Scientist: The target is an ArnR1-like winged helix-turn-helix domain-containing protein from Euryarchaeota: MAELLESDRIKLEILKVLSNGKVYSFYLLSKLLKTNYNTIKKNCFFLELLGLVEIVKVEREESATGIPSYRIRITKKGLDVMNRIRRKLNLP

The starting design is an 85-residue minibinder: QDPLIVKYAKQIVKVLKKIKPFLARLFKEVFNKNAGNSKLQYRIARKVAQAAAKATKNKKAKKQLLAILKPVKKGEKEVTEAEDQ

Co-folded model of the target and the binder:
Amino acid sequence: MAELLESDRIKLEILKVLSNGKVYSFYLLSKLLKTNYNTIKKNCFFLELLGLVEIVKVEREESATGIPSYRIRITKKGLDVMNRIRRKLNLP
Amino acid sequence: QDPLIVKYAKQIVKVLKKIKPFLARLFKEVFNKNAGNSKLQYRIARKVAQAAAKATKNKKAKKQLLAILKPVKKGEKEVTEAEDQ
């Protein structure tokens, strides 16, 4: 049973997915988290503002659809912050 | 560490808890990680308060964030100018 994510709590879920260090797209995050694309985009930019992720815009010619897309990965600071939050929340 | 930016950060956290409690936790962690770097602490506080004020539909929270933003911007300018001298 999938629950709808609150706009604010989605930041935690995005960081959890990114914690493996791999690069994702906003589209893939939207699918994995079952959350509207614009919600993913807005929250990812908030995380970048805090220095927790890095976002790169992929231009039209590099995109599989020919439409500009965004690629995102967690930063070292993001991993450190995520680990501290996990400890404070008693999450594995 | 600059006591004024710590005061403003606490005010920002208090307002953020009302509208975006997880953002409040993220801001607090990032802010505290940069203890000892006042310029960066002012920059983070400005960016978060400004972005949150722009994004929120809560009129009271928006007004409070904008009020905090004024002295944060002033403090950031003063710290930056002190470093340039």
């Amino acid at each position: 049973m999938a629950e709808l994510l609150e706009s604010d709590r989605i930041k935690l879920e995005i960081l959890k997915v990114l914690s493996n260090g791999k690069v994702y797209s906003f589209y893939l995050l939207s699918k994995l988290l079952k959350t509207n694309y614009n919600t993913i985009k807005k929250n990812c930019f908030f995380l970048e503002l805090l220095g927790l992720v890095e976002i790169v815009k992929v231009e039209r010619e590099e995109s599989a659809t020919g439409i500009p897309s965004y690629r995102i990965r967690i930063t070292k600071k993001g991993l450190d912050v995520m680990n501290r939050i996990r400890r404070k929340l008693n999450l594995p | 560490q600059d006591p004024l930016i710590v005061k403003y950060a606490k005010q920002i956290v208090k307002v953020l808890k009302k509208i975006k409690p997880f953002l409040a936790r993220l801001f607090k962690e990032v802010f505290n990680k940069n203890a000892g770097n006042s310029k960066l602490q002012y920059r983070i506080a400005r960016k978060v308060a400004q972005a949150a004020a722009k994004a929120t539909k809560n009129k009271k929270a928006k007004k409070q964030l904008l009020a905090i933003l004024k002295p944060v911007k002033k403090g950031e300018k003063e710290v930056t100018e002190a470093e340039d001298q």

Where do they meet?

Colleague: The binder's helices 2 and 3 cover a hydrophobic patch that includes target L12, F46, L49, L50, L52 and I85. Target D8 and K11 lie at one edge, and K77, D80, R84 and K88 at another. All structures and binding effects here are computed predictions, not measurements.

Scientist: Binder F22, in helix 2, touches target D8, K11, L12 and I85, and its backbone hydrogen-bonds to D8. Does the F22W mutant show enhanced predicted affinity over the start?

Colleague: No, diminished, and the mutant cannot be placed reliably on the target. The larger indole ring may not fit.

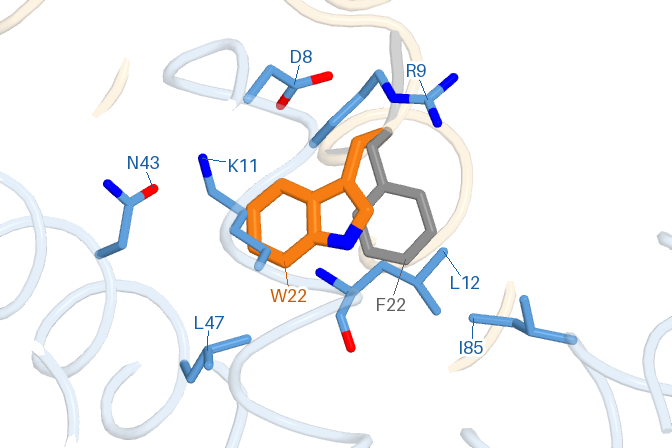
F22W near target D8, K11 and L12, with the old side chain gray, the new one orange and target residues blue. Each close-up shows one of several predicted models, with close polar atoms joined by dashes; a bond that most other predictions lack is treated as absent in the text.

Scientist: Binder V30, also in helix 2, rests against target L52. Does V30K leave predicted affinity intact?

Colleague: No, it drops, and no convincing binding mode emerges. Lysine probably brings a charge onto a nonpolar surface.

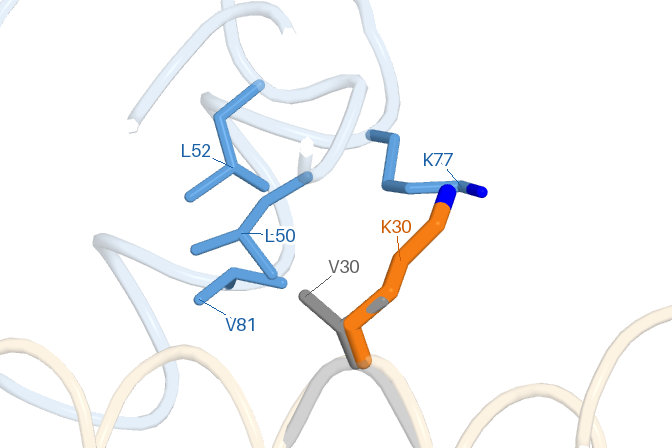
V30K overlaid on the earlier pose, near target L50, L52 and V81.

Scientist: Binder R25, on the same helix, only grazes target L89. Is binding predicted to be lost with R25M?

Colleague: No, it's gained, making this the running best. M25 lies against target I85, K88 and L89, though binder L26 loses touch with target K11. Methionine likely suits these aliphatic surfaces, including the lysine's hydrocarbon stem, better than a positive charge does.

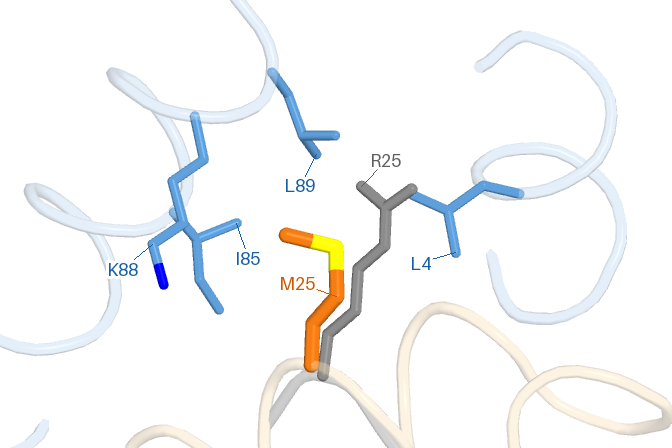
R25M beside target I85, K88 and L89.

Scientist: Binder E29, in helix 2, now touches target V81 and R84 and forms salt bridges with R84 and K88. Is the design a worse binder after E29W than the running best?

Colleague: Yes, it is predicted to bind far worse, with no dependable placement. Tryptophan cannot form those salt bridges, and its bulk may add to the cost.

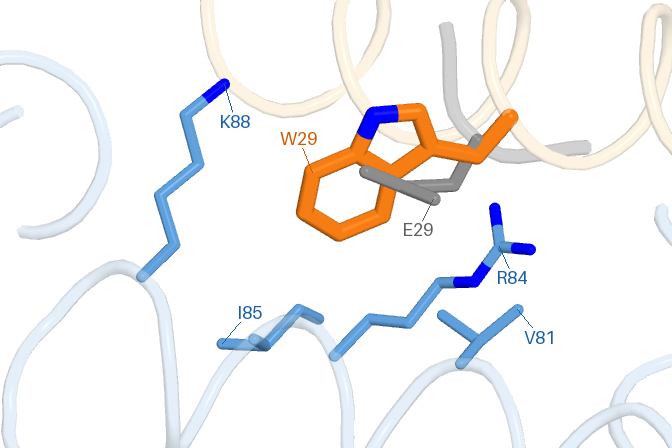
E29W beside target V81, R84 and K88.

Scientist: Does E29K, replacing that same bridging glutamate, weaken or strengthen the association?

Colleague: It weakens the predicted association greatly, leaving the arrangement uncertain. Reversing the charge presumably turns attraction to target R84 and K88 into repulsion.

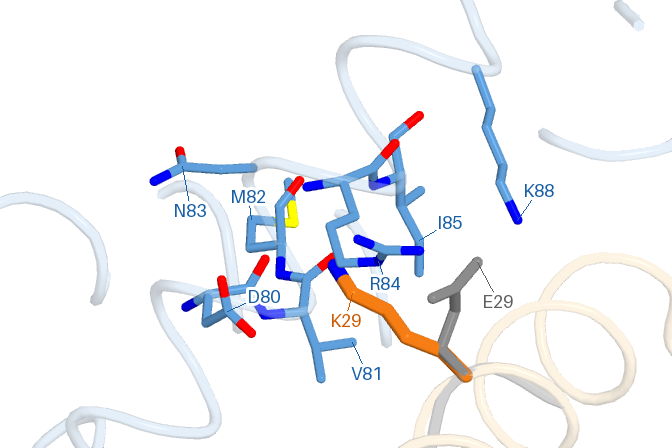
E29K overlaid on the earlier pose, near target R84 and K88.

Scientist: Binder L26, in helix 2, nestles among target L50, L52 and I85. Does L26K enhance affinity over the running best?

Colleague: No, computed affinity is greatly diminished, and no clear complex forms. Burying a charge among those hydrophobic residues is probably too costly.

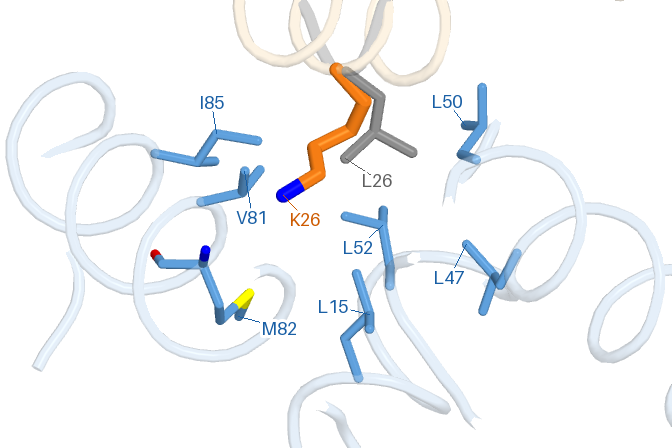
L26K overlaid on the earlier pose, among target L50, L52 and I85.

Scientist: Back at binder E29, with its bridges to target R84 and K88, does E29G leave affinity intact?

Colleague: No, predicted affinity drops sharply, with no trustworthy pose. Glycine adds neither bulk nor positive charge, which suggests that the glutamate itself matters. It may also loosen the helix.

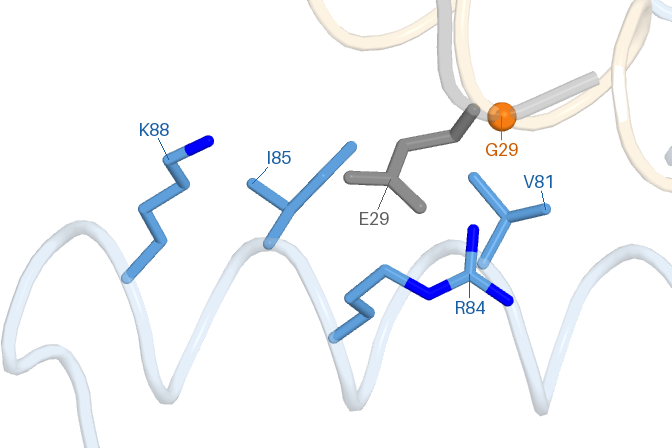
E29G beside target V81, R84 and K88.

Scientist: In the running best, binder F22 contacts target D8, K11, L12, L15 and I85. Is binding lost with F22N?

Colleague: Yes, modelled binding declines steeply, and the binder's position is unresolved. Small, polar asparagine is probably a poor cover for the target's leucines.

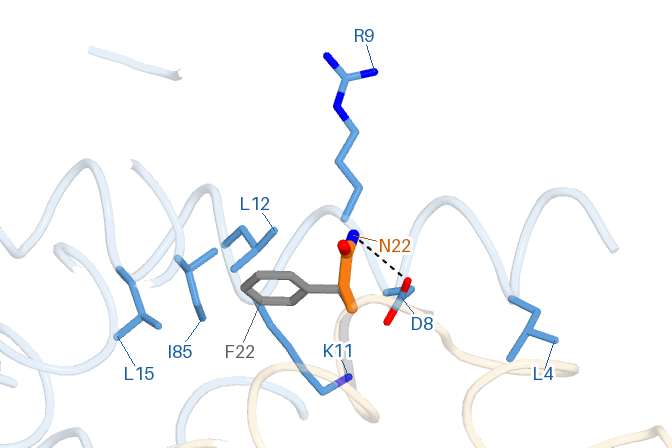
F22N near target D8, L12, L15 and I85.

Scientist: Binder K33, in helix 2, touches target K77 and forms a salt bridge with D80. Is the K33M mutant a worse binder than the running best?

Colleague: No, it is predicted to bind better, and the mutation is kept. M33 lies along target K77, D80, V81 and R84. Removing a positive charge near K77 and R84 may outweigh the lost salt bridge.

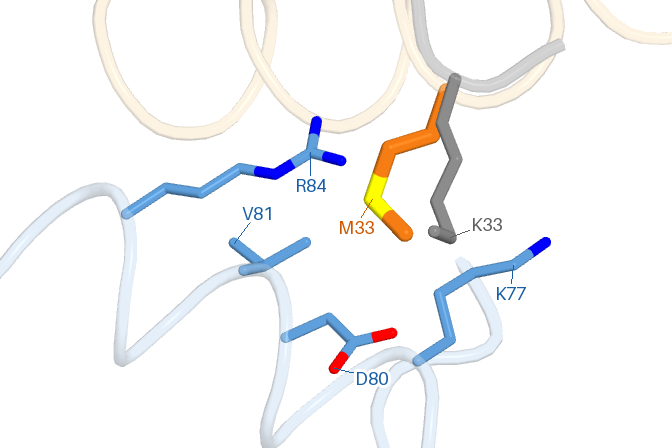
K33M beside target K77, D80, V81 and R84.

Scientist: Binder E29 still pairs with target R84 and K88, while binder A55, in helix 3, has no stable contact. Do E29D and A55V together weaken or strengthen the association?

Colleague: They weaken it in the prediction, so neither stays. D29 bridges only to K88, and V55 finds no steady partner. Binder L23 loses its backbone hydrogen bond to target D8, and binder M33 its contact with target R84. Aspartate may be too short to reach both charges, but the two mutations' effects cannot be separated.

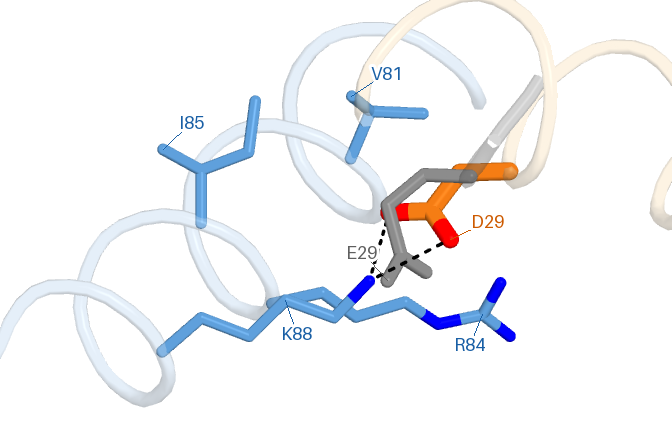
E29D beside target R84 and K88.

Scientist: Binder F22 now sits against target D8, R9 and L12, its backbone hydrogen-bonded to D8. Does F22I enhance affinity over the running best?

Colleague: Yes, predicted affinity is greatly enhanced, and F22I is carried forward. I22 keeps the hydrogen bond and the D8 and L12 contacts. Binder L26 shifts from target I85 to L15, binder F27 reaches target L50, and binder E29 meets target I85. Considering tryptophan and asparagine too, this spot seems to suit a compact hydrophobic group, which may let helix 2 settle better.

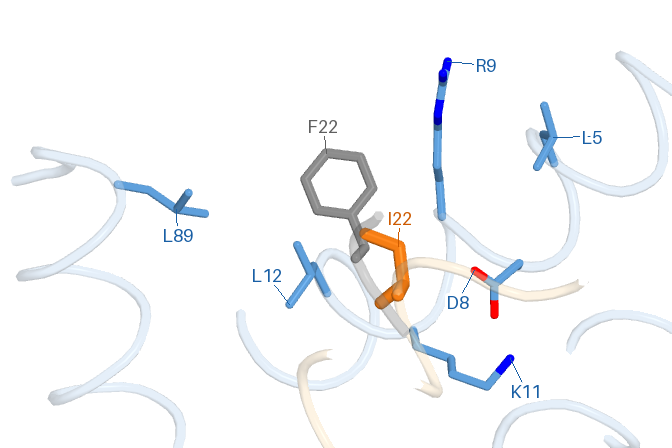
F22I near target D8, R9 and L12.

Scientist: Binder A52, in helix 3, just brushes target F46. Does A52S leave affinity intact?

Colleague: Yes, predicted affinity is intact, but without a gain A52 stays. Serine is equally marginal to F46, so its hydroxyl probably matters little.

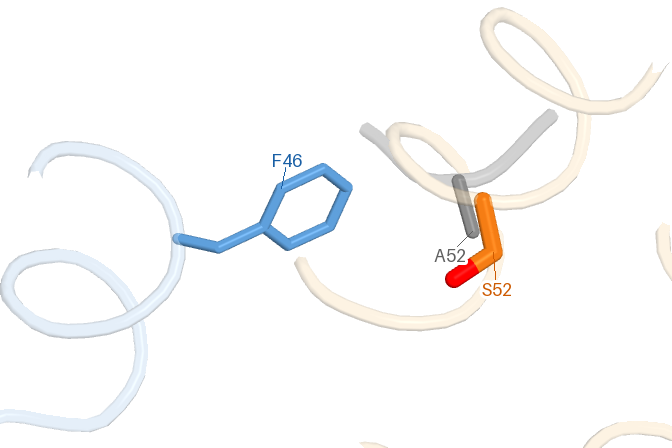
A52S beside target F46.

Scientist: Binder K20, in a loop, touches target D8 and F46, close to the like charge of target K11. Binder I44, in helix 3, scarcely reaches target L50. Is binding lost with K20D plus I44L?

Colleague: No, the prediction is a gain, and both join the running best. D20 forms a salt bridge with K11, and L44 settles against L50. Binder L26 trades target L15 for L50, and binder E29 and M33 pick up packing against target R84 and K77, respectively. Binder I22 and L23 lose their backbone hydrogen bonds to D8. Both charge pairing and closer packing could help, but neither mutation is tested alone.

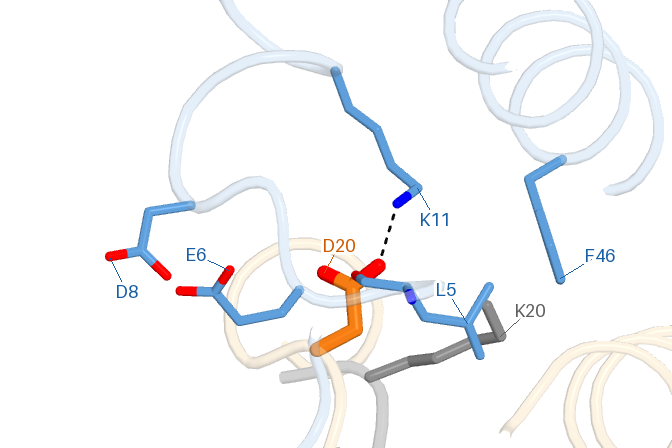
K20D near target D8, K11 and F46.

Scientist: Binder K57 lies in a loop with no lasting target contact. Is the K57W mutant a worse binder than the running best?

Colleague: No, it is expected to bind about the same, and is not kept. Tryptophan finds no consistent contact either, so its large surface probably goes unused.

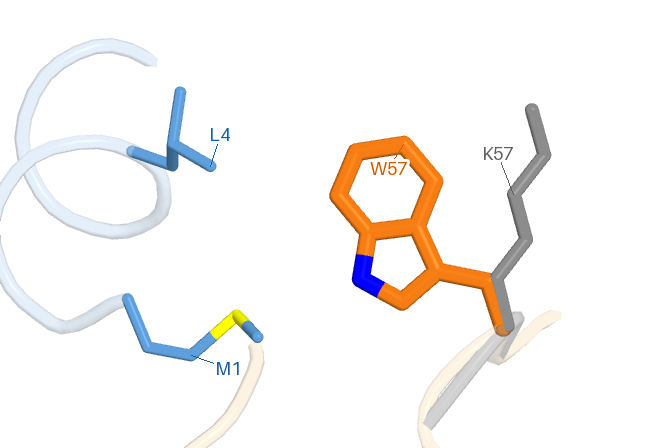
K57W with target M1 and L4.

Scientist: Binder M33 rests against target K77 and V81. Does M33E weaken or strengthen the association?

Colleague: It is predicted to do neither, so M33 remains. E33 forms a salt bridge with target R84. Binder E29 shifts its packing from R84 to target I85, binder A52 meets target F46, and binder L26 leaves target L50. The bridge may offset lost packing, and both glutamate and methionine avoid the original lysine's positive charge.

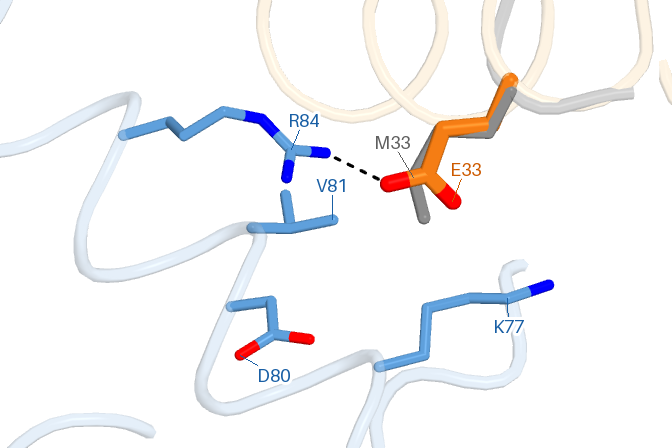
M33E beside target K77, V81 and R84.

Scientist: Binder A55 now touches target F46. Does A55F enhance affinity over the running best?

Colleague: No, computed affinity is comparable, and alanine stays. F55 reaches target K42, F45 and F46, and binder V30 gains target L50. However, binder L26 and K47 lose target L50 and L49, respectively, so the gains and losses may cancel.

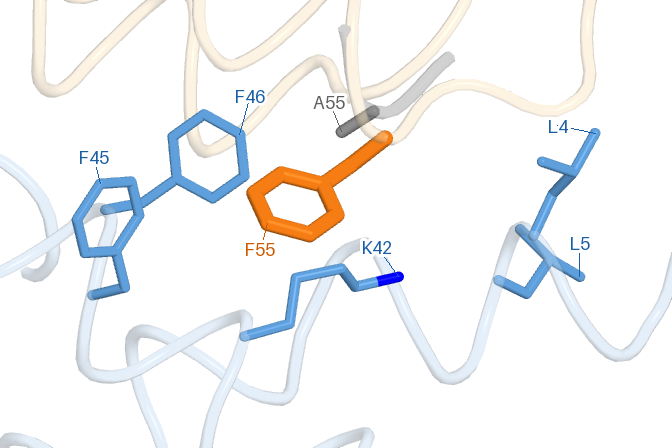
A55F beside target K42, F45 and F46.

Scientist: Binder M25 lies against target I85, K88 and L89. Does M25W leave affinity intact?

Colleague: No, predicted affinity drops. W25 touches the same residues and binder V30 gains target L52, but binder E29 loses its packing against target V81 and R84. The rigid ring may disturb that neighbour where flexible methionine accommodates it.

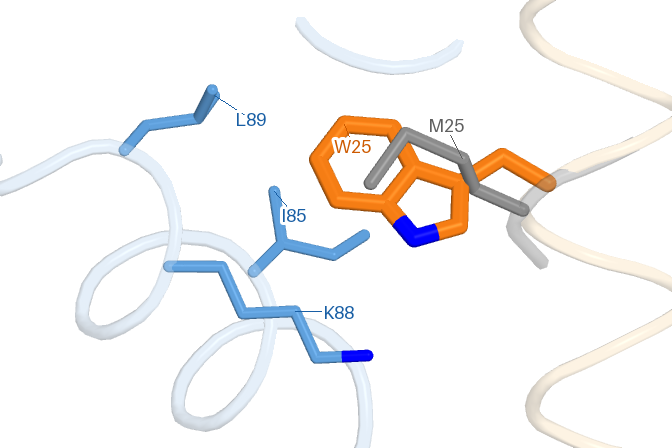
M25W beside target I85, K88 and L89.

Scientist: Binder F27, in helix 2, leans on target L50. Is binding lost with F27Y?

Colleague: No, modelled binding is preserved, though with no gain F27 stays. Y27 still contacts L50, while binder L26 loses that contact. The ring seems to serve with or without a hydroxyl.

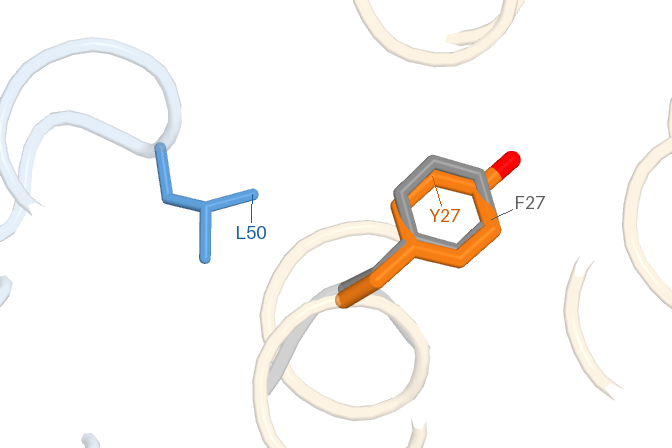
F27Y beside target L50.

Scientist: Which design is best overall?

Colleague: The one carrying K20D, F22I, R25M, K33M and I44L. It is predicted to bind far better than the start, with a confidently modelled interface: QDPLIVKYAKQIVKVLKKIDPILAMLFKEVFNMNAGNSKLQYRLARKVAQAAAKATKNKKAKKQLLAILKPVKKGEKEVTEAEDQ

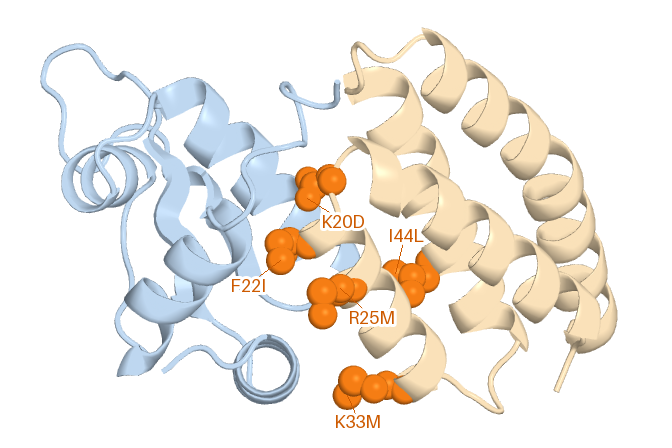
The final complex, with the target pale blue, the binder pale orange and side chains that differ from the start as orange spheres.

Scientist: So what does this target want from a binder?

Colleague: The predictions favor a hydrophobic face on helix 2, with acidic residues at its edges. That means compact isoleucine at binder position 22 against target L12, flexible methionine at 25 against target I85, K88 and L89, and leucine at 26 against target L50 and L52. Binder L23 and F27 extend that face over target F46 and L50, supported by L44, A51 and A55 from helix 3.

They strongly favor glutamate at binder position 29, bridging target R84 and K88. Aspartate at 20, facing target K11, is favored together with leucine at 44, and methionine or glutamate serves at 33.

They disfavor positive charge at binder positions 25, 26, 29, 30 and 33, tryptophan at 22, 25 and 29, asparagine at 22 and glycine at 29. Adding aromatic bulk at the periphery, at 55 or 57, brings no predicted benefit.